# Shaping a minibinder against 7,8-dihydroneopterin aldolase

The target is bacterial 7,8-dihydroneopterin aldolase.

Target sequence: MIIKINEIQLFGYHGLYEEEKENGQNFIISLSIDIDYMDNNDKIENTLDYTKILNEVKDTFNQKRYNLIESLAVAISDNLMTNKKIKSLDISIKKESPPIDAKLSSVEVNLRKIR

Starting binder sequence: SKEEKLERARAQNLELYKMAFGAPRDIRDEAQEVFAKFFSVQREARNGGFSEERARELLRDIAEMQRLVRAAQ

A model of the two together, with the target as the first chain:
Amino acid sequence: MIIKINEIQLFGYHGLYEEEKENGQNFIISLSIDIDYMDNNDKIENTLDYTKILNEVKDTFNQKRYNLIESLAVAISDNLMTNKKIKSLDISIKKESPPIDAKLSSVEVNLRKIR
Amino acid sequence: SKEEKLERARAQNLELYKMAFGAPRDIRDEAQEVFAKFFSVQREARNGGFSEERARELLRDIAEMQRLVRAAQ
Repeated sequence: MIIKINEIQLFGYHGLYEEEKENGQNFIISLSIDIDYMDNNDKIENTLDYTKILNEVKDTFNQKRYNLIESLAVAISDNLMTNKKIKSLDISIKKESPPIDAKLSSVEVNLRKIR
Repeated sequence: SKEEKLERARAQNLELYKMAFGAPRDIRDEAQEVFAKFFSVQREARNGGFSEERARELLRDIAEMQRLVRAAQ
């Protein structure tokens, strides 16, 4: 079963450019999580706790500054994959306001982790 | 000036972000609301302007959030 948690919006100072370190920007994080869905007996302990996943993403995002959003994606995905119910995970991280001399709406990194 | 207030807000928001690294989760979540306002004001400034009242409100919110973070330590 695929569970999607889309467009988690967090502000941070992640990035290598000086403008990113000085001004910060919004990051948009989306998750696609594959779990082995069996009879969960309508109990939260038998399935994926979305609040716990969201809190883990926020905790990892907020505990330090990353130069590369690839590194942030790896850190978040590694922490989430400690949950043994997760068979695979896709994470997307977008920068909303990249300081690039071009007309573009975002810069995005995608990462897939498989157990 | 409003531009000076925005420049001060930029410096203070970065300080707040660093202060919040060790804060409890509920405090970090509250700080994110202040960061969202800061980002909004920065975007307004790039796209045609922002009011002095918005800048004053932002500075007050950042200062109050800094106080809350310090109190939580």

All structures and binding effects described here are computed predictions, not measurements.

## Candidate 1

Given Lys18Glu, the binder is expected to bind better than the starting design. Neither side chain at this helix 1 position makes lasting contact with the target, so contacts do not explain the gain. The substitution is kept.

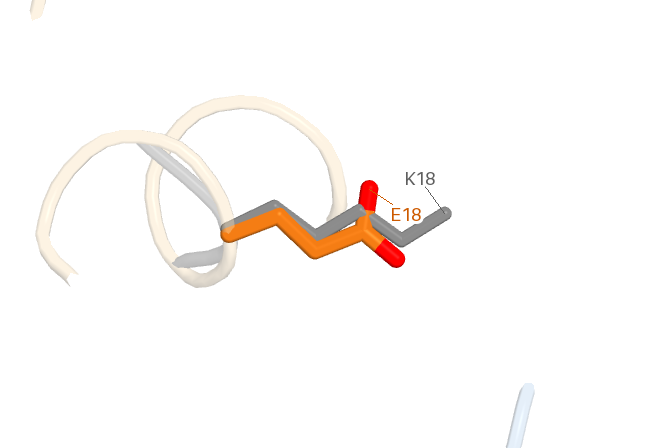
Lys18Glu, with the old side chain gray and the new orange; target residues, blue in close-ups, are too distant to appear. Throughout, dashed lines are the polar contacts of just the one model drawn; some don't hold up in repeat predictions, and the text doesn't count them.

## Candidate 2

Predicted binding under Phe21Leu + Ala36Trp + Phe39Gly is improved. On helix 2, Trp36 reaches strand residues that alanine does not: the target's Gln9, Leu10, Asn26, Phe27 and Ile28. Leu21 and Gly39 give up most of the phenylalanines' packing, while binder Ser40 gains a hydrogen bond to target Asn26. Moving bulk from position 39 to 36 may seat the helix better, though no substitution is isolated. All three are carried forward.

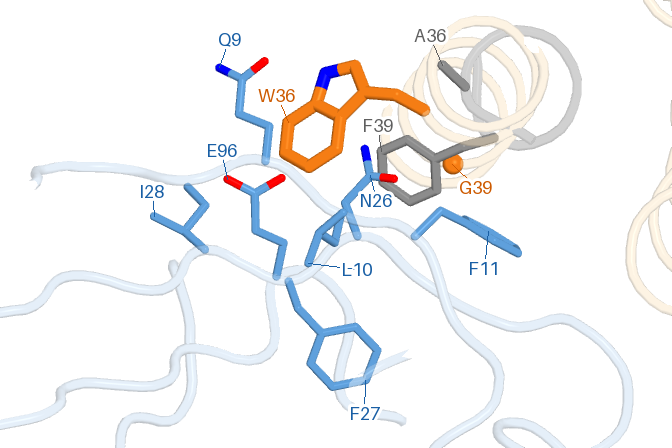
Ala36Trp + Phe39Gly beside target Gln9, Leu10, Phe11, Asn26 and Ile28.

## Candidate 3

What Tyr17Leu does to modelled binding is weaken it. The helix 1 tyrosine spans target Phe11, Gly12 and Tyr13, whereas leucine reaches only Tyr13. Binder Asn13 and Leu14 also lose their hydrogen bonds to Tyr13, suggesting that the broad ring steadies its neighbours.

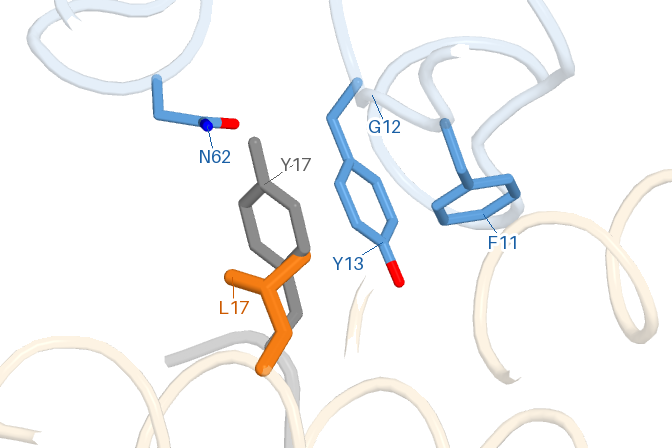
Tyr17Leu beside target Phe11, Gly12 and Tyr13.

## Candidate 4

Trp36Gln + Gly39Phe + Gln42Met weakens the predicted interaction. Gln36 hydrogen-bonds to target Gln9 and Asn26 but sheds most of tryptophan's packing, and Met42 cannot replace glutamine's hydrogen bonds to the target backbone at Asn23 and Gly24. Renewed packing by Phe39 apparently does not compensate.

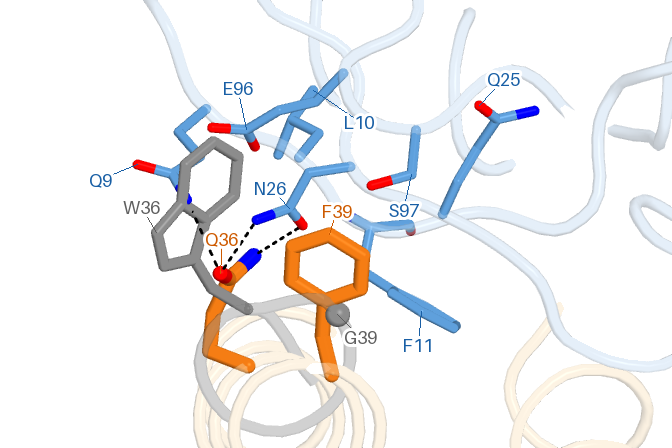
Trp36Gln + Gly39Phe beside target Gln9, Phe11, Gln25 and Asn26.

## Candidate 5

Given Arg10Phe + Trp36Arg + Gln42Glu, binding is expected to fall far short of the best design so far. Phe10 still lies against target Asn23, but the binder shifts, Arg36 finds no stable partner, and Glu42 loses glutamine's hydrogen bonds to the target backbone. Charged groups seem poor replacements for the ring and the neutral amide.

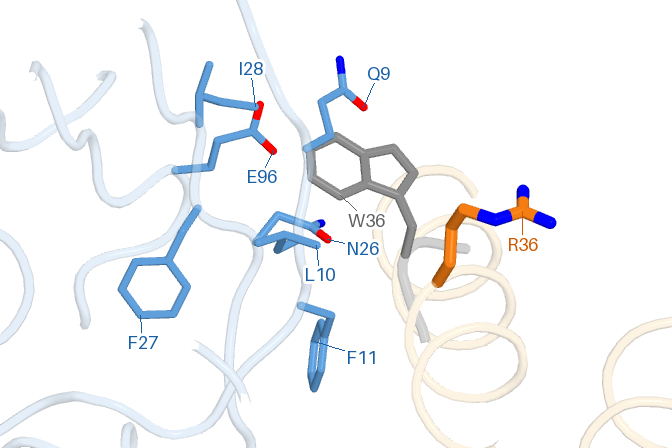
Trp36Arg beside target Gln9, Leu10, Asn26 and Ile28.

## Candidate 6

Computed binding under Arg10Asn + Gln32Arg + Arg46Tyr is greatly impaired. Gln32, on helix 2, rests on target Leu10 and hydrogen-bonds to the Phe11 backbone. Arginine instead engages the target's helical Lys58 and Asn62, and the binder moves. Asn10 gains hydrogen bonds, while Tyr46 holds no contact. Losing the attachment to the strand is a plausible cause.

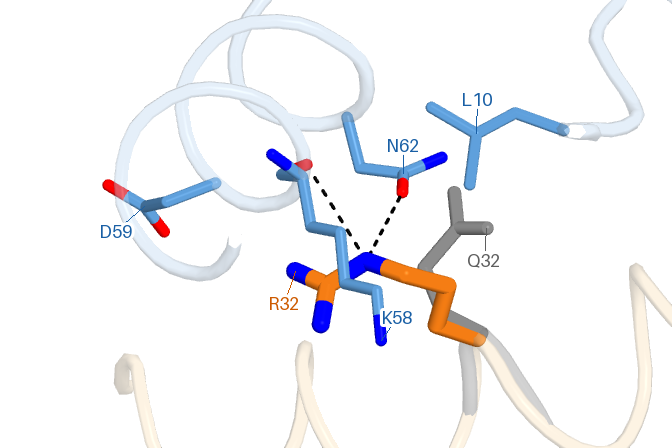
Gln32Arg near target Leu10, Lys58 and Asn62, with the old binder overlaid on the new pose.

## Candidate 7

What Leu14His + Asp29Pro + Gln32Met does to predicted binding is weaken it sharply. His14 adds contacts, but Pro29 removes a salt bridge to target Lys58 and may distort helix 2. Met32, lacking an amide, leaves target Leu10 and Phe11 for Lys58 and Asn62 as the binder repositions.

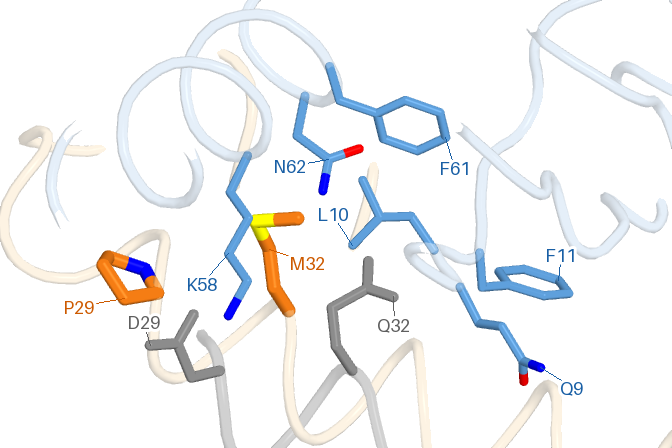
Asp29Pro + Gln32Met beside target Leu10, Phe11, Lys58 and Asn62.

## Candidate 8

Arg46Met leaves the modelled interaction about as strong as before. Arginine only grazes the target's Ser97–Pro99 loop, and methionine settles against Ser97, apparently an even exchange. The substitution is not adopted.

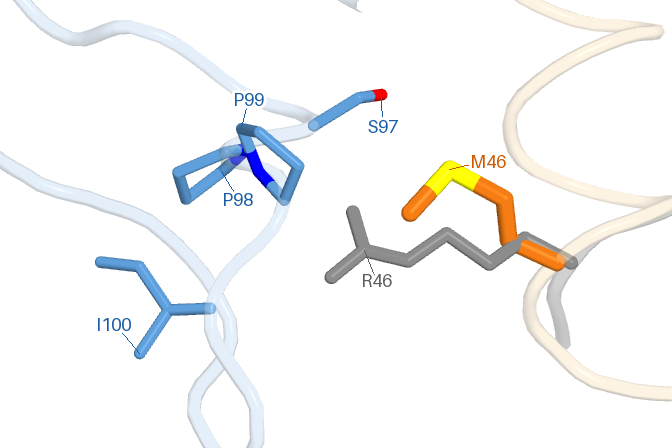
Arg46Met beside target Ser97, Pro98 and Pro99.

## Candidate 9

Given Arg10Leu + Gln32Met + Phe35Tyr, the candidate is expected to bind far more weakly than the best design so far. Leu10 and Tyr35 retain packing on target Asn23 and Phe11, respectively, and Tyr35 adds a hydrogen bond to Asn62. Met32 packs widely but forfeits the bond to the target's Phe11 backbone, and the binder shifts. Extra packing seems no substitute for that directional bond.

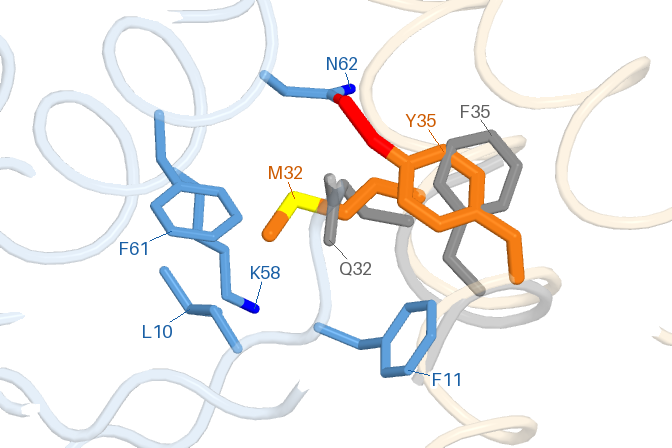
Gln32Met + Phe35Tyr near target Leu10, Phe11 and Asn62, with the old binder overlaid on the new pose.

## Candidate 10

Predicted binding under Asp29Glu + Phe35Tyr + Arg43Leu is impaired. Glu29 preserves the salt bridge to target Lys58, and Tyr35 stays on Phe11. Leu43, however, cannot donate arginine's hydrogen bonds to the target backbone at Glu96 and Ser105. This loss, with reduced packing by binder Tyr17, may explain the decline.

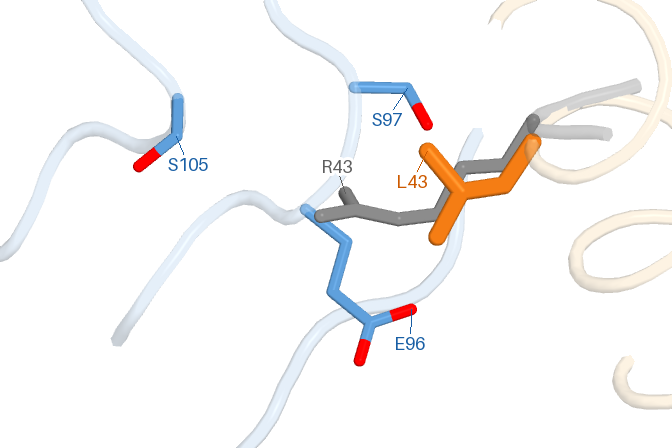
Arg43Leu beside target Glu96, Ser97 and Ser105.

## Candidate 11

What Trp36Arg alone does to computed binding is weaken it severely. Arginine contacts only target Gln9, abandoning Leu10 and Asn26 through Ile28, and binder Ser40 loses its bond to Asn26. This partly nonpolar strand surface appears to need a flat ring more than a long, charged chain.

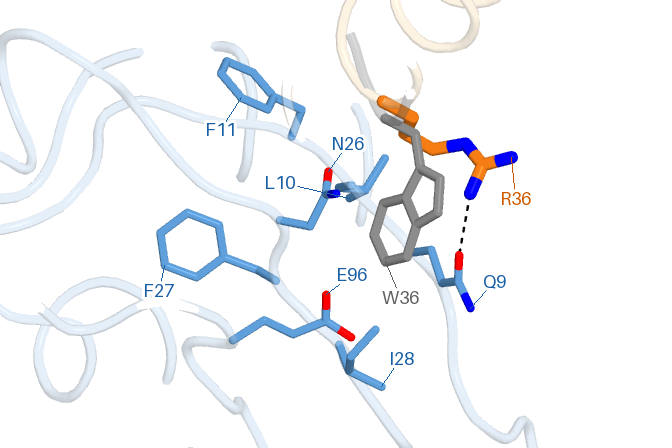
Trp36Arg beside target Gln9, Leu10, Asn26 and Ile28.

## Candidate 12

Arg10His + Gln32Tyr + Arg43Lys greatly weakens the predicted interaction. His10 still meets target Asn23, but Tyr32 trades Leu10 and Phe11 for Lys58 and Asn62. Lys43 keeps its charge yet loses the bonds to the target's Glu96 and Ser105 backbone, suggesting that these depend on arginine's reach and geometry.

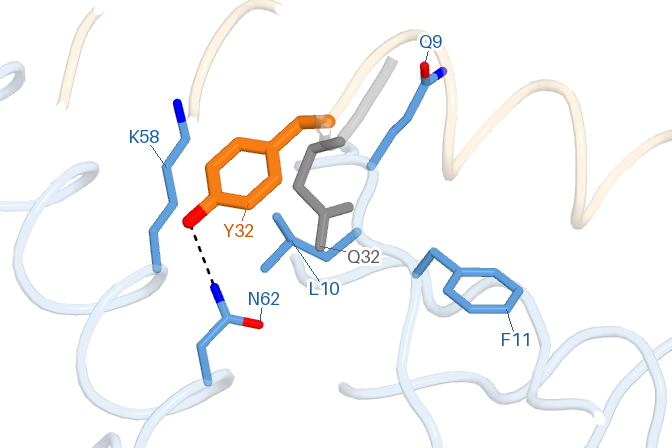
Gln32Tyr beside target Leu10, Phe11, Lys58 and Asn62.

## Candidate 13

Given Leu14Met + Phe35Leu + Trp36Phe, the candidate is expected to surpass the best design so far. Met14 preserves the contacts with target Tyr13, Leu35 stays on Phe11, and Phe36 keeps all of tryptophan's partners except Phe27. Binder Asn13 and Tyr17 lose some contacts, so the gain has no obvious explanation, although smaller hydrophobic groups may fit more comfortably. All three substitutions are kept.

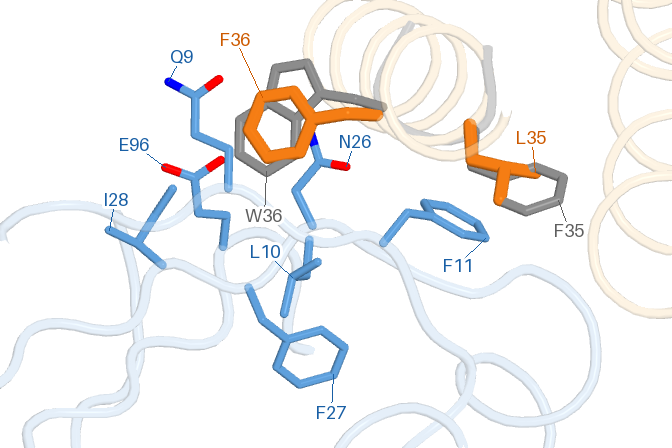
Phe35Leu + Trp36Phe beside target Leu10, Phe11, Asn26 and Ile28.

## Candidate 14

Modelled binding under Arg25Phe + Leu35Met + Gly39Ala is impaired. Phe25 touches the target's helical Asn55 and Asp59 without arginine's hydrogen bond or salt bridge. Met35 and Ala39 both meet target Phe11, but binder Phe36 and Ser40 lose their bonds to Asn26. Lost charge pairing and crowding at position 39 could both contribute.

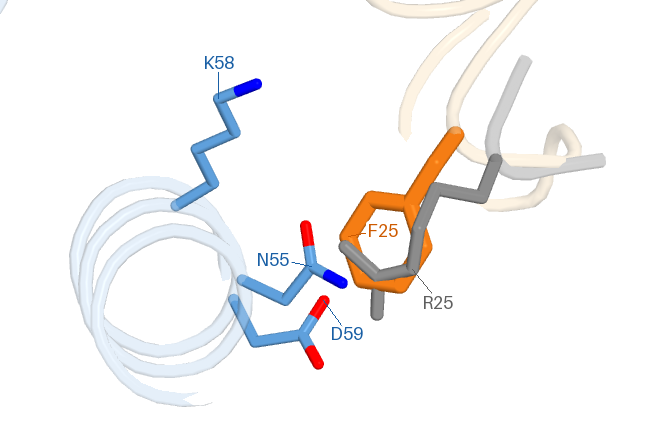
Arg25Phe beside target Asn55, Lys58 and Asp59.

## Candidate 15

What Arg10Glu + Gln32Glu + Phe38Leu does to predicted binding is weaken it. Glu32 and Leu38 preserve their predecessors' contacts, while Glu10 loses a hydrogen bond to target Asn23. Contacts explain little here, though the added negative charge may be unwelcome near acidic target residues such as Glu22.

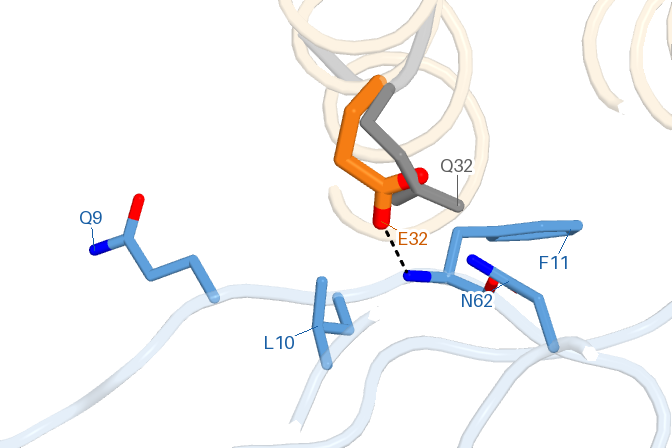
Gln32Glu beside target Gln9, Leu10, Phe11 and Asn62.

## Candidate 16

Leu35Ile + Phe38Arg + Gly39His weakens the computed interaction by a wide margin. Ile35 remains on target Phe11, but Arg38 leaves it, and His39 places a ring against Phe11, Gln25 and Asn26. Binder Gln32 also loses its packing on target Leu10. Misplaced bulk and lost hydrophobic cover are both plausible causes.

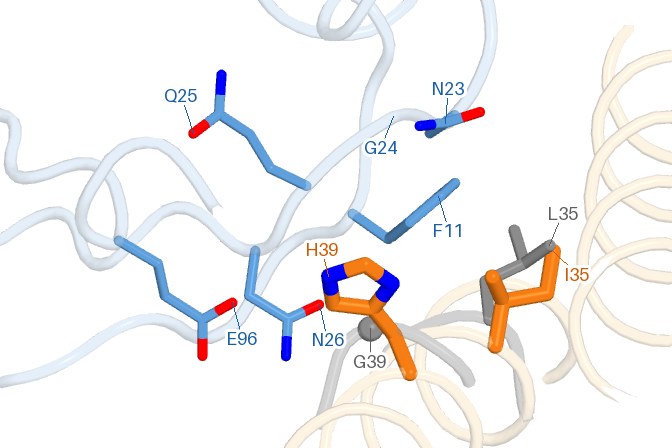
Leu35Ile + Gly39His beside target Phe11, Gln25 and Asn26.

## Candidate 17

Given Tyr17Ala + Leu35Ile + Arg43Leu, binding is expected to fall short of the best design so far. Ile35 still touches target Phe11, but Ala17 cannot reach Tyr13, and Leu43 exchanges the bonds to the Glu96 and Ser105 backbone for packing on Ser97. Both losses echo earlier candidates and probably contribute.

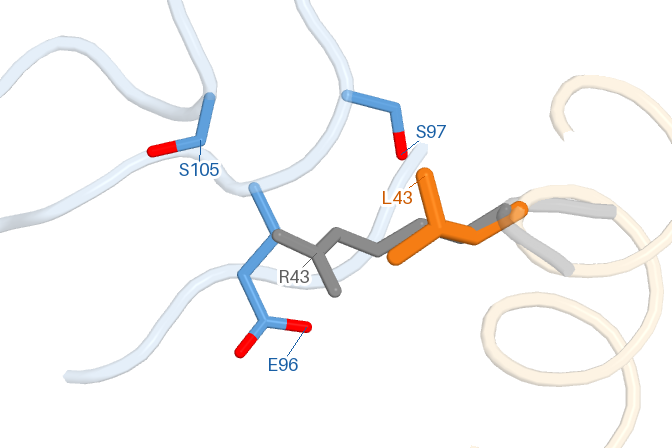
Arg43Leu beside target Glu96, Ser97 and Ser105.

## Candidate 18

Predicted binding under Phe36Tyr is essentially preserved. Either ring lies against target Gln9, Leu10, Asn26 and Ile28, and the backbone hydrogen bond to Asn26 remains. The hydroxyl appears tolerated but adds no contact, so Phe36 stays.

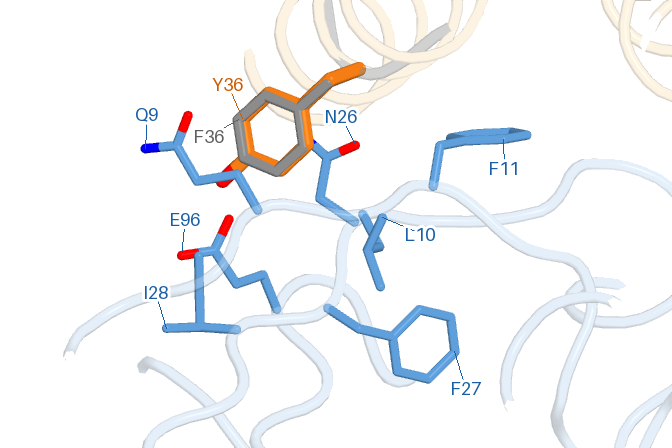
Phe36Tyr beside target Gln9, Leu10, Asn26 and Ile28.

## What the target wants

Candidate 13 is the best design overall and is predicted to bind far better than the starting design. It carries Leu14Met + Lys18Glu + Phe21Leu + Phe35Leu + Ala36Phe + Phe39Gly.

Final binder sequence: SKEEKLERARAQNMELYEMALGAPRDIRDEAQEVLFKFGSVQREARNGGFSEERARELLRDIAEMQRLVRAAQ

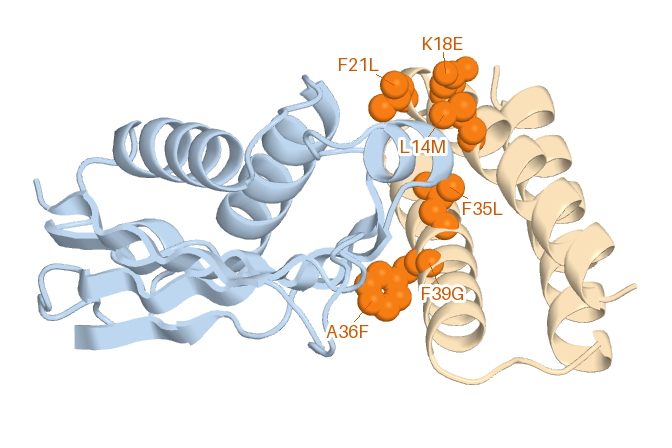
The final complex, with the target pale blue, the binder pale orange and the changed side chains as orange spheres.

The predictions favor an aromatic ring at binder position 36, against the target's strands, and tyrosine at 17, against target Tyr13. Single substitutions support both preferences, as well as the unexplained benefit of Glu18.

Combined substitutions suggest the rest: glutamine at 32 to bond with the target's Phe11 backbone, hydrophobic groups at 35 and 38 to cover Phe11, and glycine at 39 to leave room. On either side, they favor Arg25 opposite target Asp59, an acid at 29 opposite target Lys58, and Arg43 for the target backbone at Glu96 and Ser105.

The predictions disfavor arginine at 36 and smaller aliphatic residues at 17. Less directly, they argue against bulk at 39, removing the arginines at 25 and 43, and replacements at 32 that leave the target's strand for its helix.